Antibody Fv substitutions against a Methylomonas DUF192 protein

The binder covered a surface of the DUF192 domain-containing protein from Methylomonas sp. that comprised a short helix, parts of nearby strands and several loops, one of them rich in acidic residues. All structures and effects on binding reported here came from a prediction model, and none was measured at the bench.

Target sequence: MNIRFIRIIHSLVFLLNAPASYPDNLLKPGVISFTNDLTLHVEIADTQELREFGLMQRTTLENNAGMLFVYPDEDVRGVWMKNTLLALDVLFLSETGKIVSMLQNLQPCKQSPCSIYSSHQKAQFMLEVNAGFIARHTIKLGQDVMLDYQHTMP

Starting Fv: VH: QVQLVESGGGVVQPGRSLRLSCAASGFTFNNYDMHWVRQAPGKGLEWVAIIKFLEGTKYYADSVKGRFTISRDNSKNTLHLQMNSLRAEDTAIYYCARDKFGEFHHISTFVMAVWGQGTTVTVSS VL: QSVLTQPPSVSEAPRQRVTISCSGSSSNIGNDSVNWYQQFPGKAPKLLIYYNSKRHSGVSDRFSGSKSGTSASLAISGLQSEDEAYYYCAAKDYKLKQGVFGGGTKLTVL

Structure prediction before any mutation:
């Protein structure tokens, strides 16, 4: 049951680009370092609830920003674009931070059924960034990245 | 509505085989990870196996590895459990269960949201 | 034996609160989340709580879950006779790559 409320609010500057309904745990920041001056500032999704929400409802994402999905184990991973408003590139990383799989230019999915894309390789991390990142920075399979983050603790 | 119905249980002698089936309806079967869970008489629940939607990856409990095989037929919306080299300790009610499929990113939660009514396997001589 | 440890039984009077504990390890409860199932005699289990504390659709707010470290708790407030059942905690064990259950707790409403 969808209930829609229309409200007129006088002071909305403070609320611009506020995330929709995130889980109770606040997303912690992290840093992903590629070679030579390429650095991403990421939000960390390291619980089942945070990983399921992901980048849903986001209308903007800075080109030097992204989301790092952290899993408890290394396994084949899936991603889909349901309820995601941004076009994304996706990097799948091994437990050591090696890029083992990449997906380019995934488009928002507005109508079910949505495609599920596979990493095809075991990965412990998934990194979502704006579409075009892989091409713009000439990202290569097998490339290592450095992950600097703290786990979200319930 | 969403329904899972198990079949194929029965009484068999040790060392024999059985094949269980689970007929699914009311949802898009292909999109879900599926489980088998069993319960011996008077005992608690024991997780048996999963077959994942993604790549068809399978994992098994140690008690059944090498003897049981989970599989799925997406064209018939059925889940199967092939049980070989059955032992007395395999006597149980076997439940089919559907994992929770997120409407969000990153499915496969090991959360069993929908259950069948079970089918009984008795292994005795 | 069960990978997750639960008391075999708990009892409490009607309208009181009861807590059912579940103890695991860093490779299961400590690594992600715990789920809880209710089972009445002769019936299939049903999901009560997932992701440590989220109630499944249709579950009364008298049921709540929590997790601390490698342990978890199911609390039932305002006990009613229809709450008499077996309760199981469950998790994924990331080292074994398997689902794991507790041994189950029989709740008796006195």

H: and L: mark the binder's heavy and light chains, and unprefixed residues belong to the target. Numbering is sequential along each chain.

The first mutant was H:L54->N + H:F104->Y + L:D32->L. H:L54 had packed on V76, R77, G78 and S118, H:F104 on E52 and M56, and L:D32 on Q48 and P72, with a salt bridge to R51. Per the model, binding moved sharply downward from the starting design, which remained the running best. The tyrosine kept the phenylalanine's contacts, but H:N54 lost hold of the target, L:L32 retained only P72, and H:E55 lost its hydrogen bonds. Those losses were the likelier causes.

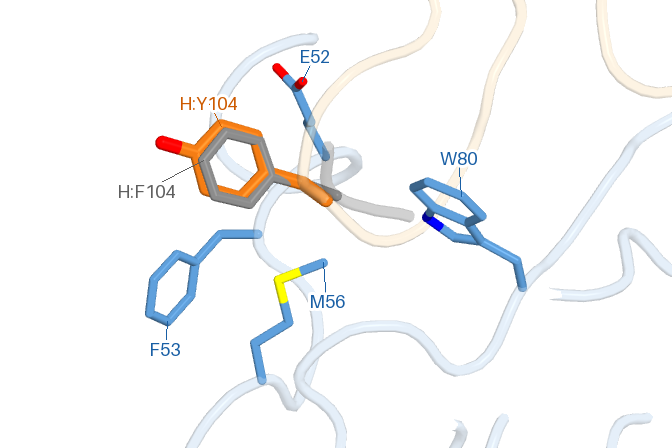
H:F104->Y near E52, M56 and W80, with the old side chain gray, the new one orange and target residues blue. In every panel, a dashed line is a polar contact in that particular model; only those that persist from model to model count as bonds in the text.

In H:E55->K + H:I107->K + L:K54->Y, the glutamate had hydrogen-bonded to S118 and H120, the isoleucine had no steady contact, and L:K54 had paired with E49. The result was predicted to be a much looser binder than the running best. The model could not place it reliably, so no new contacts could be read. Charge reversal at H:55 and loss of the E49 pairing were plausible contributors.

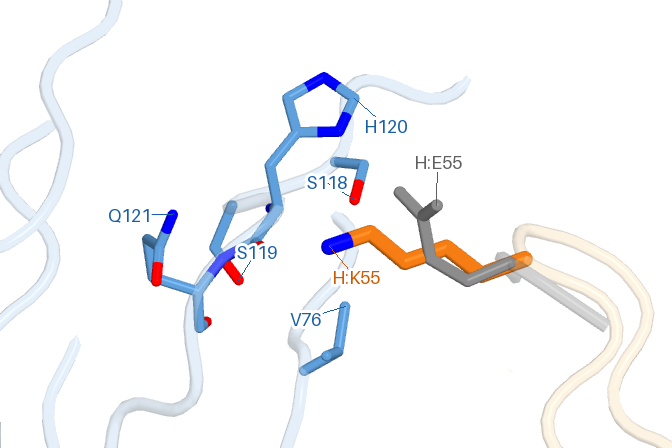
H:E55->K near V76, S118 and H120, with the mutant laid onto the earlier pose.

H:L54->V + H:H106->S shortened the CDR-H2 leucine lying on V76 to G78 and S118, and replaced a CDR-H3 histidine resting on R51. This mutant was a stronger predicted binder and became the running best. The valine kept V76 and S118, while the serine only grazed R51. Elsewhere, H:N31 reached I116, H:H105 packed on E128, and the H:E103 backbone bonded to W80. Smaller side chains may have let the loops settle, though neither substitution was tested alone.

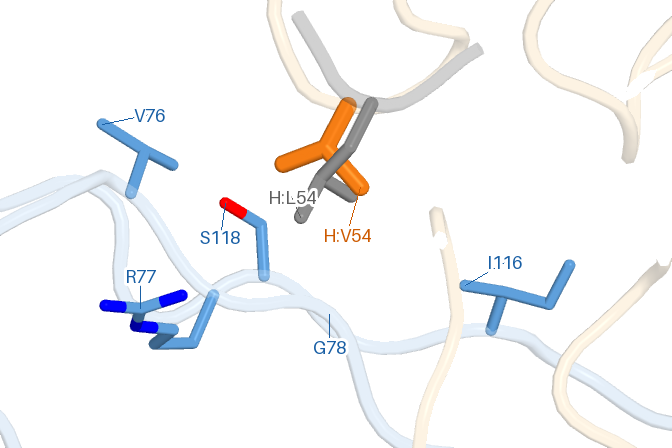
H:L54->V near V76, R77, G78 and S118.

Next came H:F104->T + H:S106->A + L:D32->Y. H:F104 by then lay on M56, K82 and N83, H:S106 brushed R51, and L:D32 bridged to R51 and bonded to the Q48 backbone. Modelled binding fell far short of the running best. The threonine and alanine made only glancing contacts, and the tyrosine packed on Q48 and P72 without the aspartate's polar bonds. The H:K100 bridge to E52 and the L:K92 bridge to D73 also disappeared, suggesting a wider disturbance of charge pairing.

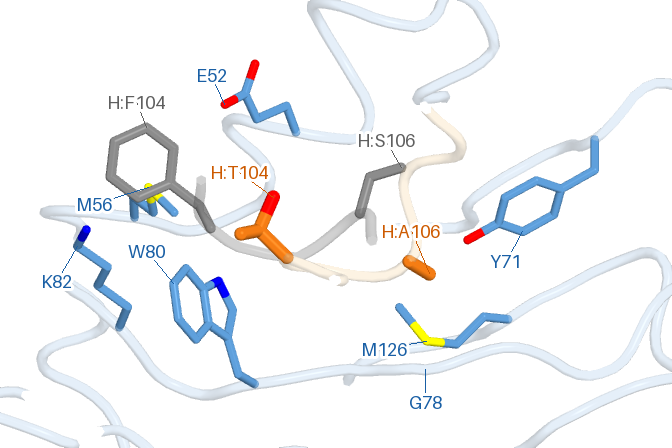
H:F104->T + H:S106->A near E52, M56, Y71 and W80.

H:F101->M + H:F104->L + L:D32->K replaced the rings on W80 and I116 and on M56, K82 and N83, along with the partner of R51. Computed binding dropped steeply relative to the running best. The methionine preserved its predecessor's contacts, and the leucine packed on E52 and M56. L:K32, however, put a positive charge beside R51, making repulsion the leading suspect.

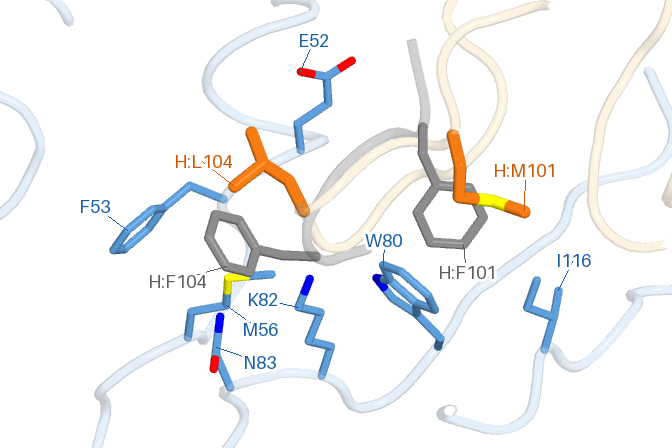
H:F101->M + H:F104->L near E52, M56, W80 and I116.

L:Y94->K + L:K97->L altered CDR-L3, where the tyrosine had covered P72 and D73 and the lysine had bound D73 and the E74 backbone. The model made this a far looser binder than the running best. L:K94 scarcely reached P72, and L:L97 had no lasting contact. Moving the positive charge along the loop apparently did not replace a well-placed lysine and a flat packing surface.

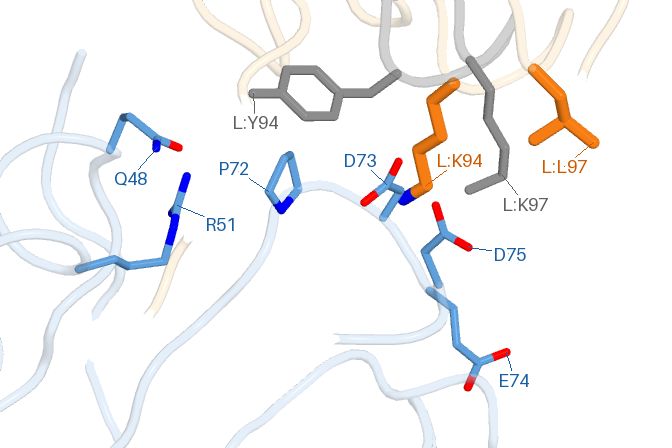
L:Y94->K + L:K97->L near P72, D73, E74 and D75.

H:N31->G + H:F104->L removed a side chain touching I116 and again changed the ring on M56, K82 and N83. The mutant was predicted to bind about as well as the running best and was not kept. Glycine hardly touched I116, while leucine packed on E52 and bonded to W80 through its backbone. Neither original side chain seemed essential, which strengthened the suspicion of L:D32->K in the earlier leucine mutant.

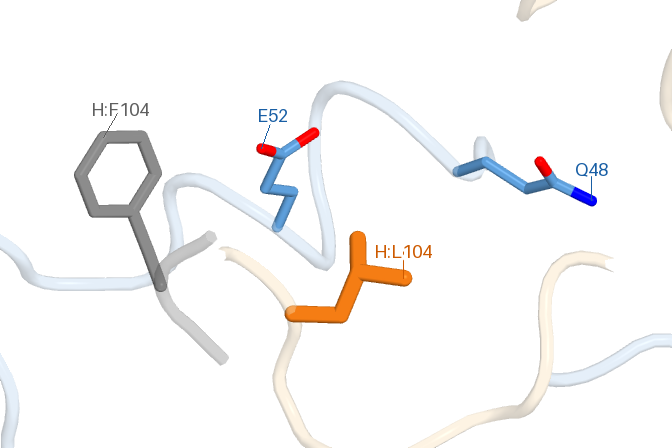
H:F104->L near Q48 and E52, with the old binder laid onto the new pose.

In H:E103->P + L:D32->N, the glutamate had made backbone hydrogen bonds to E52 and W80, and the aspartate had held Q48, R51 and P72. Predicted binding underperformed the running best by a wide margin. No dependable pose emerged. Proline restricts the backbone and lacks an amide hydrogen, and asparagine cannot form a salt bridge, so either could have contributed.

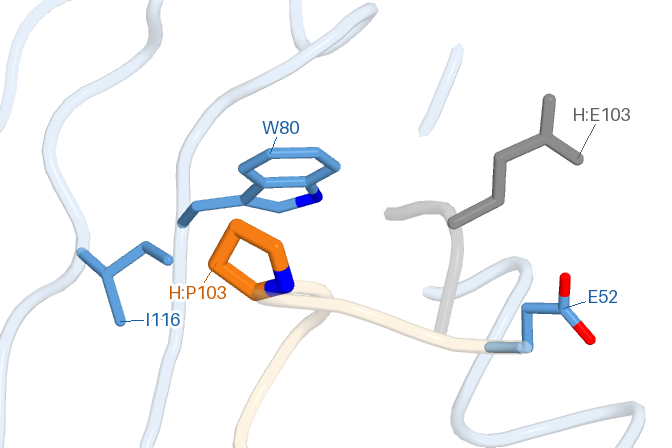
H:E103->P near E52 and W80, with the mutant laid onto the earlier pose.

H:K52->R + H:F104->S + L:N31->S changed the lysine paired with D75, the ring on M56, K82 and N83, and an asparagine on P72. Per the model, binding moved upward, and this became the running best. The arginine kept D75 and added a hydrogen bond to the V76 backbone. L:S31 still touched P72, and H:S104 only skimmed E52, M56 and W80. Arginine's extra bonding capacity or reduced bulk in CDR-H3 may have helped, but their effects were not separated.

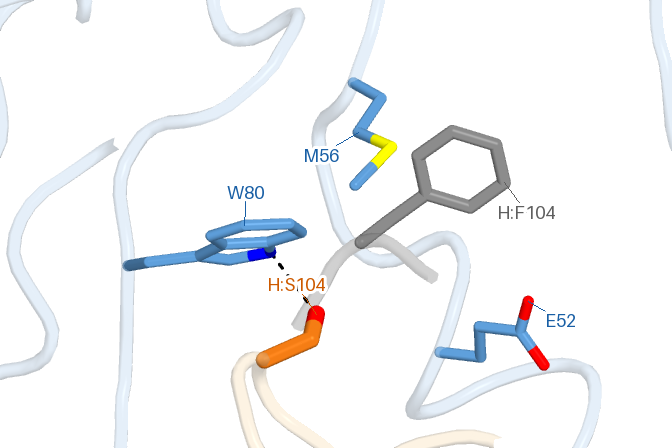
H:F104->S near E52, M56 and W80, with the old binder laid onto the new pose.

H:S108->D was evaluated alone, at a position without steady target contact. It gave a tighter predicted binder and was carried forward as the running best. The aspartate merely brushed Q48 and V76 to G78, so direct contacts did not explain the gain. It may have adjusted CDR-H3, since H:E103 gained a backbone bond to E52 and H:S104 bonded to the K82 backbone.

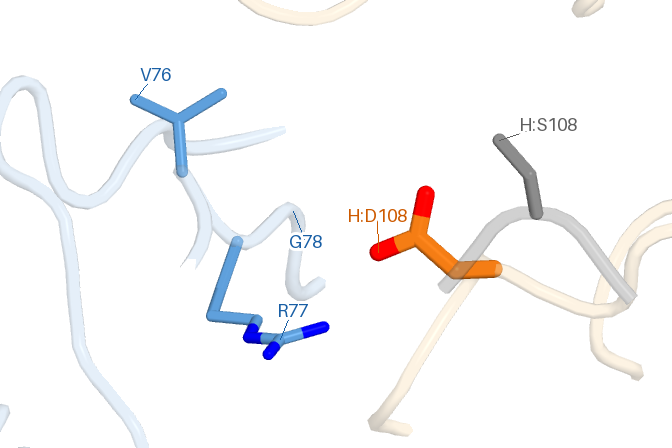
H:S108->D near V76, R77 and G78.

H:E103->R + H:I107->L changed a glutamate lying against the like-charged E52 and an isoleucine that now packed on G78, V79 and W80. The model rated it about as effective a binder as the running best, which stayed in place. The arginine bridged to E52, the leucine kept G78 and W80, and H:D108 paired with R77. Loss of the backbone bond between H:S104 and E52 may have offset these gains.

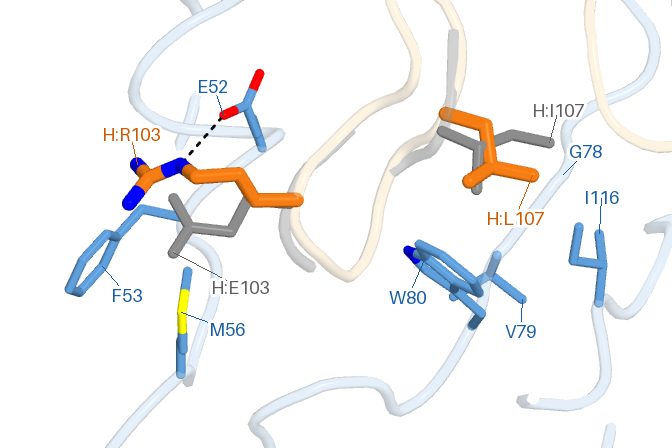
H:E103->R + H:I107->L near E52, G78, V79 and W80.

In H:R52->Y + H:K100->T + L:Y51->K, the arginine had held D75 and V76, the lysine had paired with E52, and the tyrosine had covered Q48, E49 and E52. Computed binding was far poorer than that of the running best. H:Y52 and H:T100 found no stable partners. L:K51 bridged to E52, but this apparently could not make up for the lost charge pairs and aromatic packing.

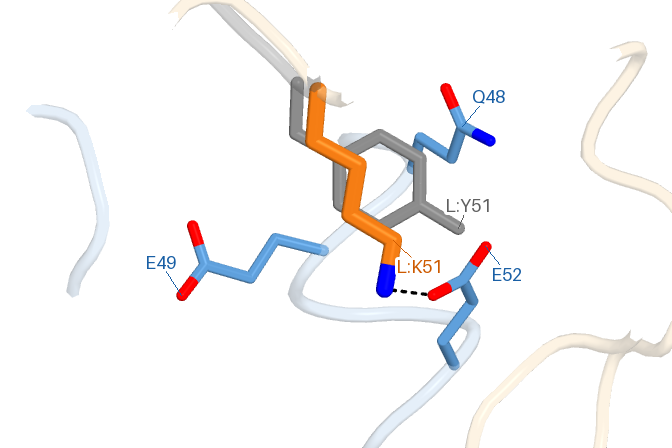
L:Y51->K near Q48, E49 and E52.

H:E55->G + L:D32->N + L:Y94->S replaced the partners of S118 and H120, of R51 and Q48, and of P72 and D73, respectively. Predicted binding moved far below the running best. L:S94 stayed in contact and bonded to D73, but the glycine and asparagine only grazed V76 and P72. Losing the carboxylates probably mattered, and asparagine's similar shape did not preserve the contacts of L:D32.

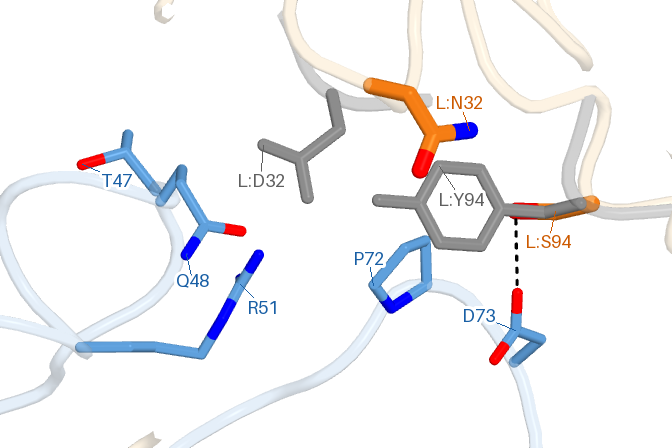
L:D32->N + L:Y94->S near Q48, R51, P72 and D73.

H:D108->W + L:D32->K put a large ring in place of a lightly contacting aspartate and reversed the charge facing R51. The result was modelled as a much looser binder than the running best. Its pose was too uncertain to interpret, though crowding and repulsion were both possible. Every mutant that changed L:D32 had fared badly, always in the company of other substitutions.

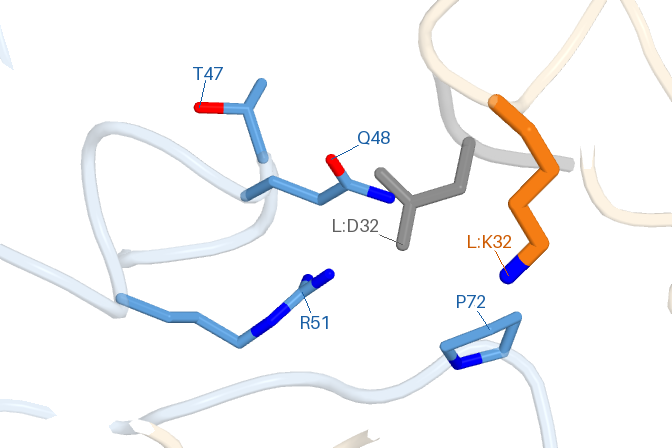
L:D32->K near Q48, R51 and P72.

L:K92->G removed a lysine salt-bridged to D73. This variant of the running best was a far weaker predicted binder. Glycine made no steady contact, and H:R52 and H:V54 lost their packing on V76. As a lone substitution it showed that L:K92 mattered in the model, probably through its charge, although added loop flexibility could also have contributed.

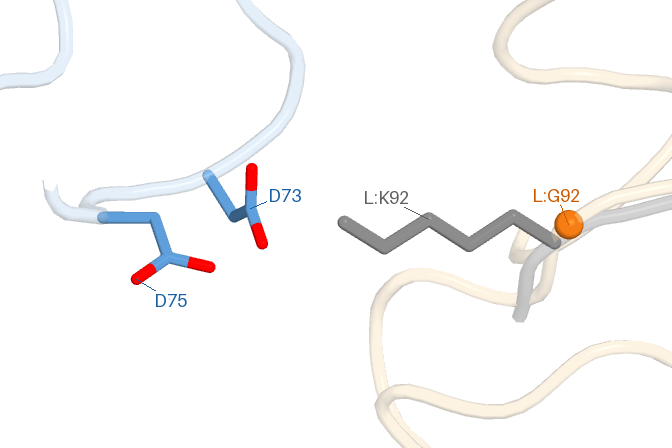
L:K92->G near D73 and D75.

L:K54->R exchanged the lysine that packed on and paired with E49. Its computed binding paralleled the running best, and it was not adopted. Arginine made the same contacts, suggesting that either positive side chain suited this site.

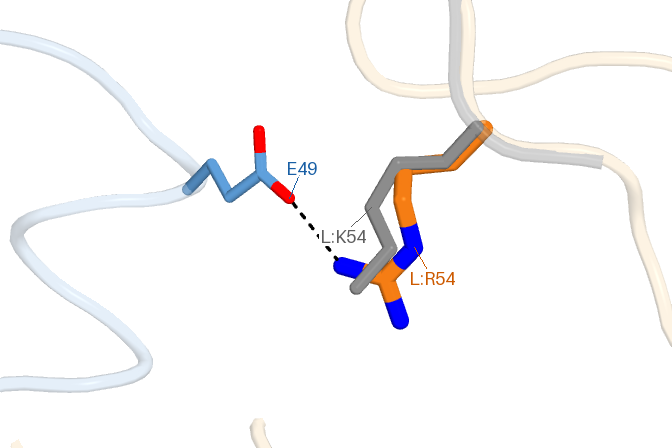
L:K54->R beside E49.

H:E103->R was then tested alone, replacing the glutamate that packed on E52 and M56 and made backbone bonds to E52 and N83. Per the model, binding moved neither up nor down appreciably, and the running best was retained. Arginine kept the packing and the N83 bond and formed a salt bridge with E52. The charge at this position therefore seemed to matter little.

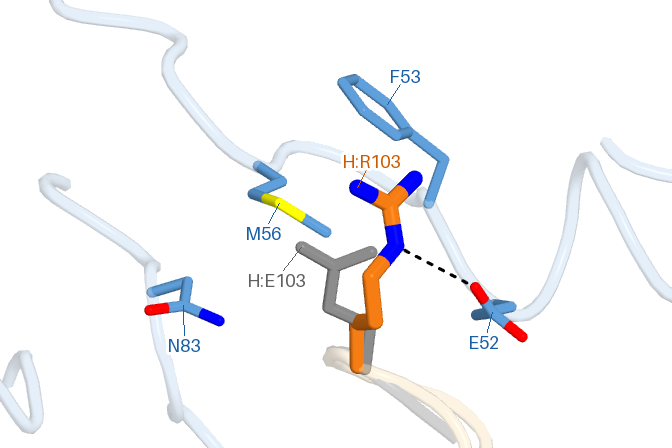
H:E103->R near E52, M56 and N83.

The best design overall carried H:K52->R + H:L54->V + H:F104->S + H:H106->S + H:S108->D + L:N31->S. It was predicted to bind far better than the start, with a confidently modelled interface.

Final Fv: VH: QVQLVESGGGVVQPGRSLRLSCAASGFTFNNYDMHWVRQAPGKGLEWVAIIRFVEGTKYYADSVKGRFTISRDNSKNTLHLQMNSLRAEDTAIYYCARDKFGESHSIDTFVMAVWGQGTTVTVSS VL: QSVLTQPPSVSEAPRQRVTISCSGSSSNIGSDSVNWYQQFPGKAPKLLIYYNSKRHSGVSDRFSGSKSGTSASLAISGLQSEDEAYYYCAAKDYKLKQGVFGGGTKLTVL

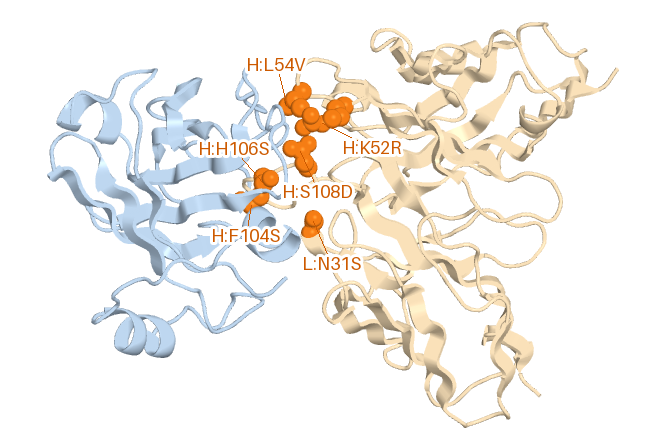
The final complex, with the target pale blue, the binder pale orange and side chains that differ from the start as orange spheres.

The predictions favored matched charges around the interface. The acidic loop took positive side chains, with L:K92 and L:K97 at D73 and H:R52 at D75. The helix took aspartate at L:32 against R51, lysine at H:100 against E52, and lysine or arginine at L:54 against E49. Tyrosines at L:51 and L:94 covered the helix and P72, while H:V54 packed on V76 and H:E55 bonded to S118 and H120. The evidence for L:K92 was direct, whereas most of the others rested on combined substitutions.

In CDR-H3, the predictions favored small serines at H:104 and H:106, hydrophobic isoleucine or leucine at H:107 against W80, and aspartate at H:108. In the final model this loop made backbone bonds to R51, E52, G78 and W80, and H:H105, which was never varied, sat among L55, M56, F69, T84 and E128. The changes to avoid were removing or reversing the established charge pairs and, less certainly, placing proline at H:103 or tryptophan at H:108. An added salt bridge alone did not ensure better predicted binding.